The target is a YjgF-like protein from Aspergillus. Its site is a largely helical surface with adjoining loops, mixing hydrophobic and charged side chains, and the binder is a 77-residue helical miniprotein. All structures and binding effects described here are computed, not measured.

Target sequence: MPRATRTPVRAQNAPTPAPFLSQAIVVGDLIFCSGQLGVNPTTNQMVEGSIKERTKQIMLNLSAVLEAGGSSLRDAVKMNIYLANMDDFGAVNEVYDSFFEGARPARTCVAVKTLPKGSDVEIECIGAVTGVPKGASRL

Starting binder: MSEEEKKEVEEYFKGFSEEDFKKLVEIVKNEPDDEKAIEKLKEALREILKDKDFDEQLIRFKARQKLRVLREFLASQ

Backbone model:
Amino acid sequence: MPRATRTPVRAQNAPTPAPFLSQAIVVGDLIFCSGQLGVNPTTNQMVEGSIKERTKQIMLNLSAVLEAGGSSLRDAVKMNIYLANMDDFGAVNEVYDSFFEGARPARTCVAVKTLPKGSDVEIECIGAVTGVPKGASRL
Amino acid sequence: MSEEEKKEVEEYFKGFSEEDFKKLVEIVKNEPDDEKAIEKLKEALREILKDKDFDEQLIRFKARQKLRVLREFLASQ
């Protein structure tokens, strides 16, 4: 079997990735996204306000990355949510759920000791690259 | 369009009346410019979803996702 091709993804409308990672990697019909923080891609600054504002920005950033790889939030299969404090579970869920229609992806949510940049939330995901109008263009 | 893809579109628009779905289709059908279509879809969605989606970023996200699905739907006709 030939070695599977791994294709880095760079979305215009998501924060610039650190030099030591890709925003996502596509392999086969799956896309694996790096975790996102609530950073505004235009200002490159963490959005202010409550965790709800950061969650909203995270979901928009993941949407941009997934779409750049031929996927979408509609095609998400697994979401991992990392919280600095589990007391924020309700607020995060409220915003998170507003980004989905129909069946929701599989999910894990855990509390962690610290997150990059002192953030209170980070989300990563895996998506399906299926029936995509750009299927051929991924090559 | 495969039967599987048709079912996914139906599920994605589940909860919209046939009349509301037709409104969205007509907007997308008659507006080839994506940014203009998004703005028109935002206005339509605000009317349809009135109590819960007043956040500009969220309604724009929803409009853009509906646009993508509807352009695929129309291309398959």

Each mutant carries edits to the binder and is compared with the working design, the best so far.

Problem: Is complex formation predicted to be favoured or disfavoured by K62N?

Solution: Disfavoured. K62, in the binder's fourth helix, hydrogen-bonds to the backbone of target S98. Asparagine is shorter and uncharged, and may not reach that far, though the mutant has no reliable modelled pose to confirm this.

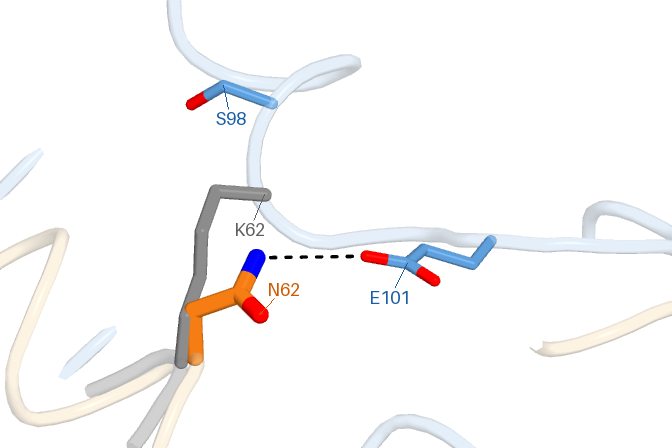
K62N near target S98 and E101, with the old side chain gray, the new one orange and target residues blue. Dashes in these pictures mark polar contacts in a single prediction; some don't hold up in repeat predictions, and the text doesn't count them.

Problem: Should I expect K62V to leave binding intact, or change it?

Solution: Expect a change, much for the worse. Valine's side chain cannot donate the hydrogen bond to target S98, and it suits a helix less well than lysine. Either could contribute, but the binder's placement is too uncertain to tell.

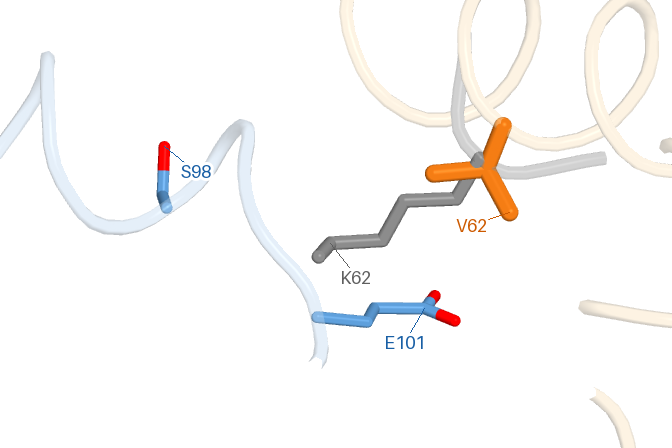
K62V near target S98 and E101.

Problem: Is the K66T mutant predicted to bind more tightly than the working design?

Solution: No, predicted binding is essentially unchanged. K66, in the fourth helix, forms a salt bridge with target E101, whereas threonine makes no lasting contact. Binder F61 gains packing against target S63, while binder Q57 stops packing against target K56 and binder Q65 loses its hydrogen bond to target E67. The bridge appears dispensable, and K66 stays.

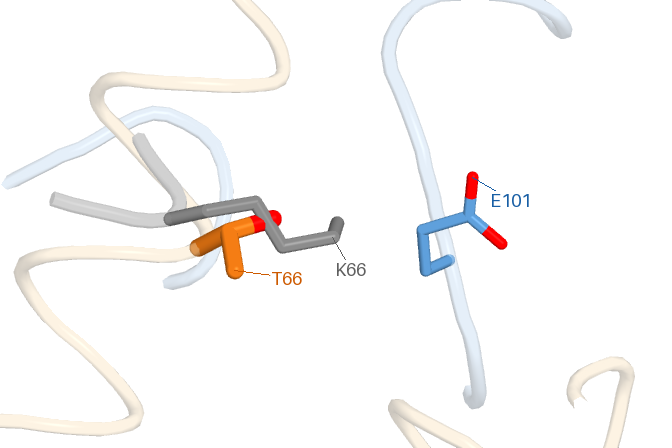
K66T near target E101.

Problem: Identify the impact of Q57E+F61Y on predicted binding strength.

Solution: Predicted strength is about the same. Both edits lie in the fourth helix. E57 trades glutamine's hydrogen bond and packing with target K56 for a salt bridge, and still rests on target L60. Y61 keeps phenylalanine's contacts with target L60, L73 and F99, adding a hydrogen bond to the F99 backbone. Binder R64 also gains one to target S63. The new polar contacts may only repay the cost of shedding water, and neither edit is kept.

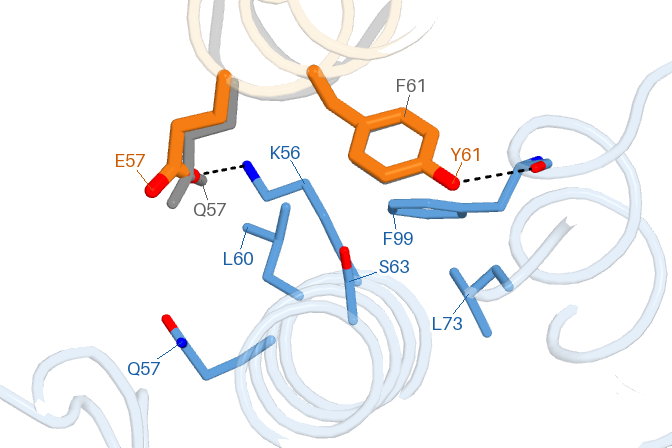
Q57E+F61Y among target K56, L60, L73 and F99.

Problem: Is predicted binding lost with K62S?

Solution: Yes, it declines sharply, and no trustworthy pose emerges. Serine can form hydrogen bonds, as asparagine can, so polarity alone seems insufficient. Lysine's length, its positive charge or both probably matter near target S98.

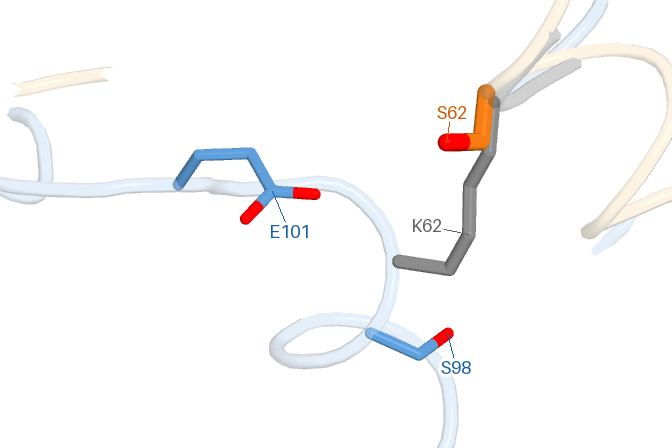
K62S, overlaid on the earlier design's pose, near target S98 and E101.

Problem: Describe the change in predicted affinity resulting from F16Y.

Solution: Predicted affinity rises. F16, in the loop after the binder's first helix, has no stable contact with the target. Tyrosine keeps the ring and adds a hydroxyl that hydrogen-bonds to target E101, which probably explains the gain. F16Y joins the working design.

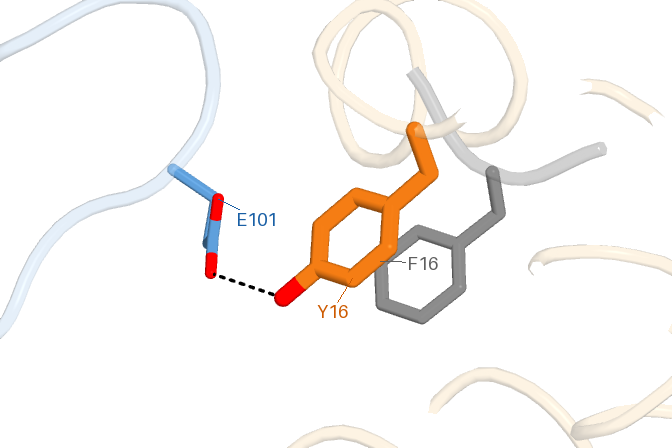
F16Y near target E101.

Problem: Do the predictions favour or disfavour complex formation with E11D+Q65M?

Solution: They favour it. In the first helix, E11 only grazes target G102, while the shorter aspartate packs against it and hydrogen-bonds to the backbone of target A103. In the fourth helix, methionine gives up Q65's hydrogen bond to target E67 and scarcely touches that residue. Binder K62 also gains a salt bridge with target E101. A closer fit to the target's loop is plausible, but neither edit can be credited alone. Both are carried forward.

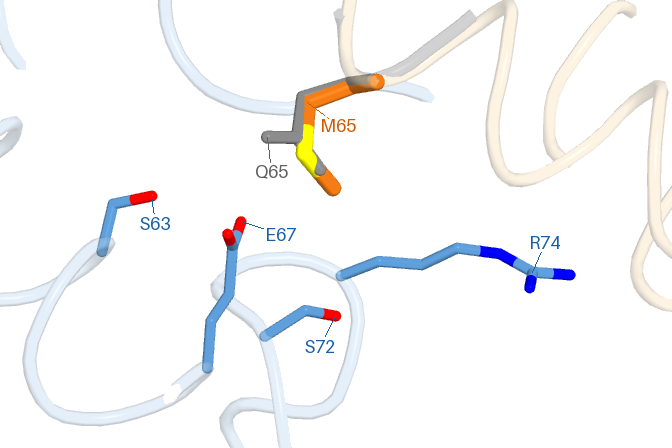
Q65M near target S63, E67, S72 and R74.

Problem: Should I expect L58I to preserve binding, or alter it?

Solution: Expect it to alter for the better. In the working design, L58 of the fourth helix packs against target F99. Isoleucine keeps that contact and adds target K56. Its branch lies closer to the backbone, which may fit the space between the aromatic ring and lysine's hydrocarbon stem better. L58I is kept.

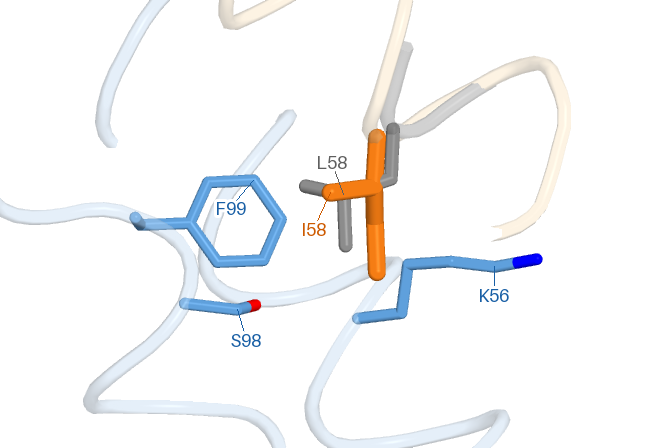
L58I beside target K56, S98 and F99.

Problem: Does the E8D+F54Y+F73L mutant bind more tightly in the predictions?

Solution: Yes, its predicted binding is tighter. E8, in the first helix, starts out bridged to target R74 but only brushes it in the working design, and aspartate restores the salt bridge. Loop residue 54 packs against target S98 as either phenylalanine or tyrosine. Binder residue 73, in the fourth helix, makes no steady contact either way. The bridge is a possible explanation, but the edits are not tested separately. All three are adopted.

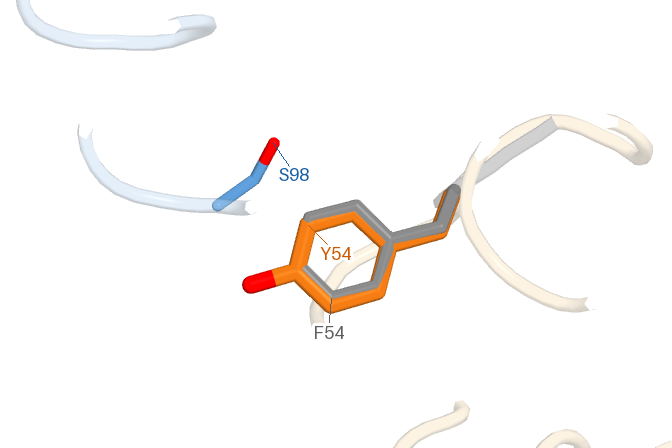
F54Y beside target S98.

Problem: Identify the effect of D55W+I58S+K62T on modelled binding strength.

Solution: Modelled strength decreases greatly, leaving no dependable pose. Tryptophan cannot make the salt bridge from binder loop residue D55 to target K56. Serine lacks the bulk with which I58 packs against target K56, S98 and F99. Threonine lacks the reach and charge that K62 brings to target S98 and E101. Any of these could be responsible, though the result fits the earlier edits at 62.

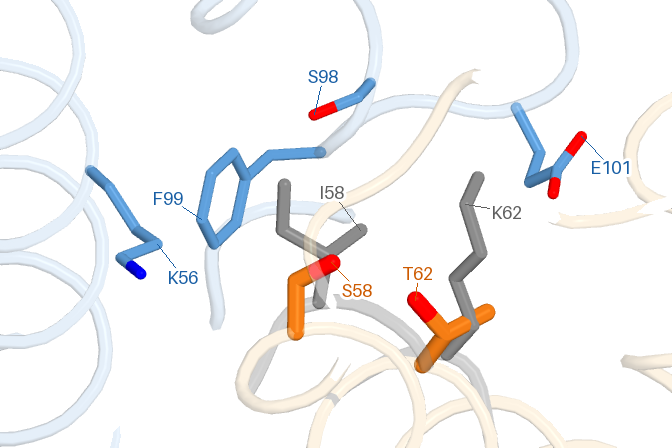
I58S+K62T, overlaid on the earlier design's pose, near target K56, S98, F99 and E101.

Problem: Is predicted binding lost with K42A+D53G?

Solution: No, it is preserved. Binder residues 42, in the third helix, and 53, in the following loop, have no lasting target contact before or after. Their side chains seem to matter little to the interface, and the working design stands.

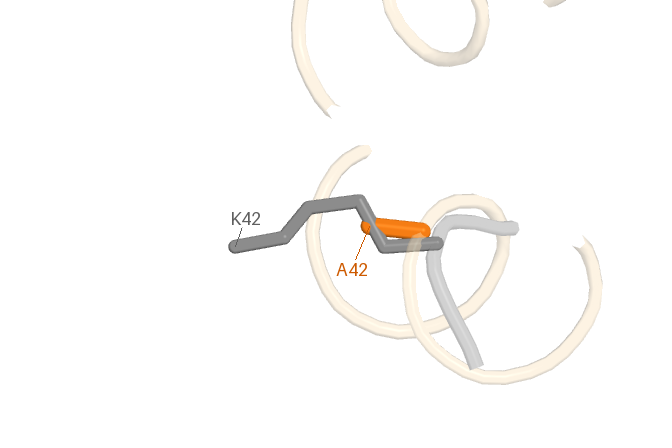
K42A, with no target residue close enough to draw.

Problem: Describe how predicted affinity responds to K14I.

Solution: Predicted affinity falls. K14, in the loop after the first helix, lightly touches target G102, and isoleucine makes no steady contact. Binder Y16 also loses its hydrogen bond to target E101, so the branched, hydrophobic replacement may act indirectly by shifting the loop. K14 stays.

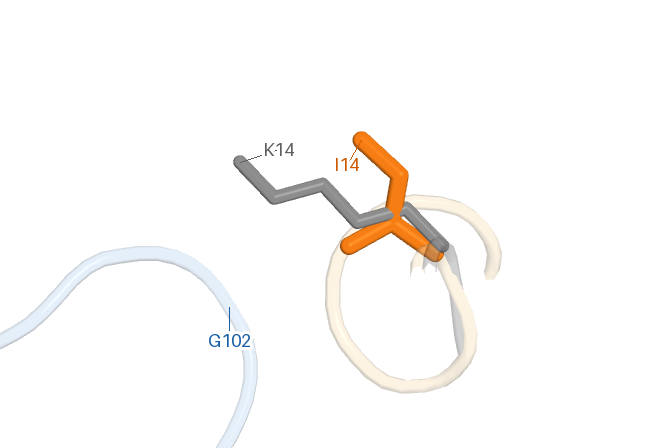
K14I near target G102.

Problem: Is modelled complex formation favoured or disfavoured by V9I?

Solution: Neither, as modelled formation is essentially unaffected. Valine and isoleucine at this first-helix position both just skim target R74. The extra carbon apparently finds nothing useful to pack against, and V9 stays.

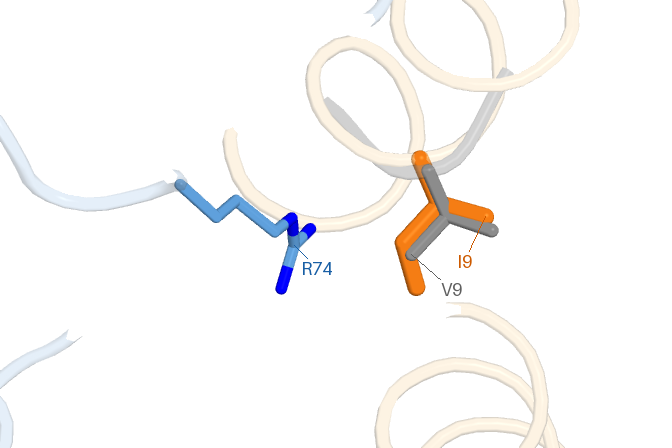
V9I near target R74.

Problem: Should I expect K7E to leave binding intact, or change it?

Solution: Expect it to stay intact. Neither residue at this first-helix position engages the target steadily, which probably explains why even a charge reversal is tolerated. The edit is not kept.

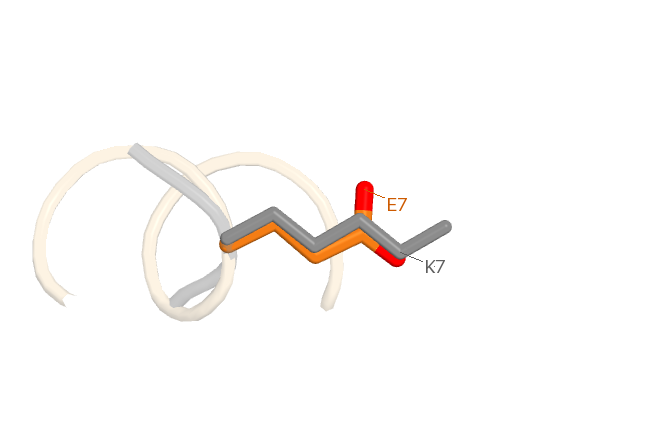
K7E, with no target residue near enough to show.

Problem: Is the D34P mutant predicted to hold the target more tightly than the working design?

Solution: No, predicted binding is weaker. D34, in the third helix, packs against L139, the target's last residue, and proline loses this contact. Its rigid ring could also reshape the local backbone, so the lost packing may not be the whole cause. D34 stays.

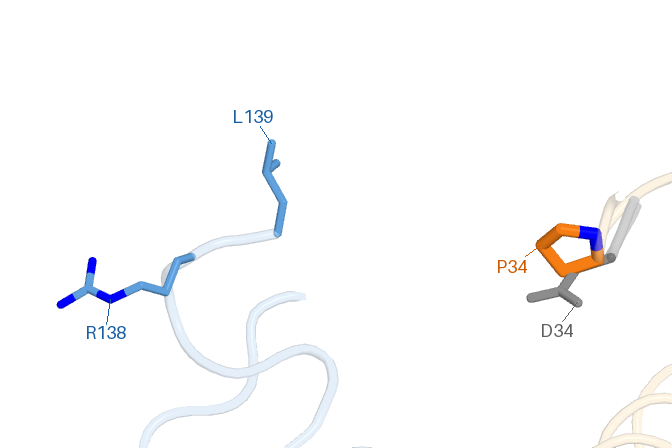
D34P near target R138 and L139.

Problem: Identify the impact of D55K on computed binding strength.

Solution: Computed strength decreases steeply, and the binder can no longer be placed with confidence. D55 forms a salt bridge with target K56 but also lies near the like charge of target E53. Lysine could relieve that repulsion, yet it removes the bridge and sets a positive charge near K56. The pairing with K56 seems to count for more, consistent with the earlier mutant containing D55W.

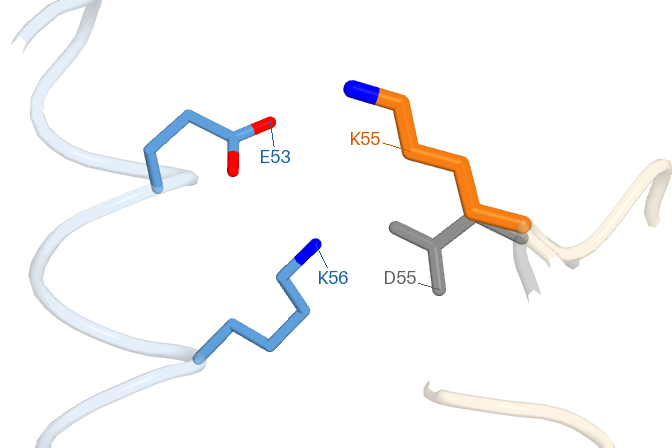
D55K, overlaid on the earlier design's pose, near target E53 and K56.

Problem: Is predicted binding lost with F61Y by itself?

Solution: No, it is preserved. Tyrosine still packs against target L73 and F99, although the contact with target L60 goes, as does binder R64's hydrogen bond to target S63. As in the earlier pairing with Q57E, this hydrophobic patch seems to accept either ring, with no net reward for the hydroxyl. F61 stays.

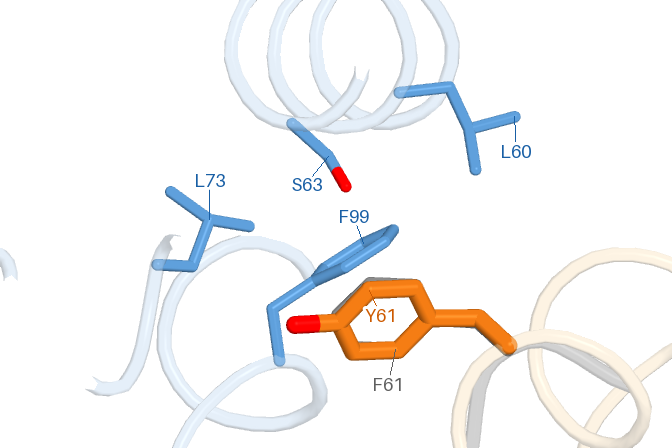
F61Y among target L60, S63, L73 and F99.

Problem: Describe the change in predicted affinity resulting from K42A+K66M.

Solution: Predicted affinity holds steady. Binder residue 42 again stays clear of the target. Methionine loses K66's salt bridge with target E101, while binder Y16 gains packing against that glutamate. Together with K66T, this suggests that the charge at 66 is optional. Neither edit is kept.

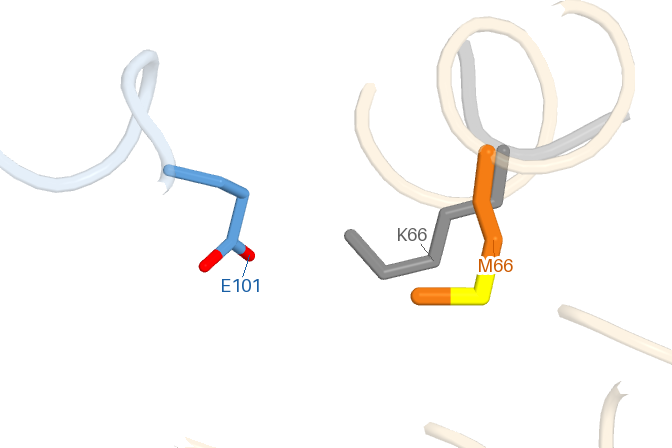
K66M near target E101.

The best design overall carries E8D+E11D+F16Y+F54Y+L58I+Q65M+F73L. It is predicted to bind far better than the start, with a confidently modelled interface.

Final binder: MSEEEKKDVEDYFKGYSEEDFKKLVEIVKNEPDDEKAIEKLKEALREILKDKDYDEQIIRFKARMKLRVLRELLASQ

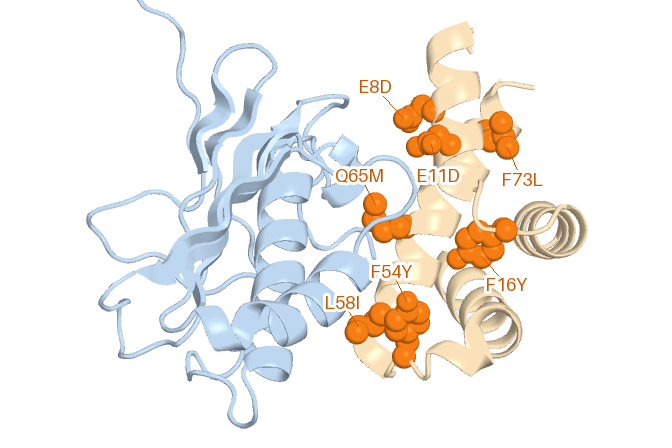
The final complex, with the target pale blue, the binder pale orange and side chains that differ from the start as orange spheres.

For this target, the predictions favour a hydrophobic centre on the binder's fourth helix, with isoleucine at 58 against target K56 and F99, and an aromatic ring at 61 against target L73 and F99. Beside it they favour a long, positive lysine at 62 for target S98 and E101, and an acidic residue at 55 for target K56.

At the rim, they favour tyrosine at binder 16 for target E101, and retaining binder K14 and D34. Aspartates at 8 and 11, facing target R74 and the G102–A103 loop, appear helpful, though each is tested only alongside other edits. Binder Y12 and V69 pack against target R74, and binder R64 and R68 pair with target E67, but these positions are never varied.

The predictions argue against short, uncharged side chains at binder 62, lysine at 55, isoleucine at 14 and proline at 34. They are largely indifferent to the edits tried at 7, 9, 42, 53 and 66, so even a visible salt bridge need not add to predicted binding.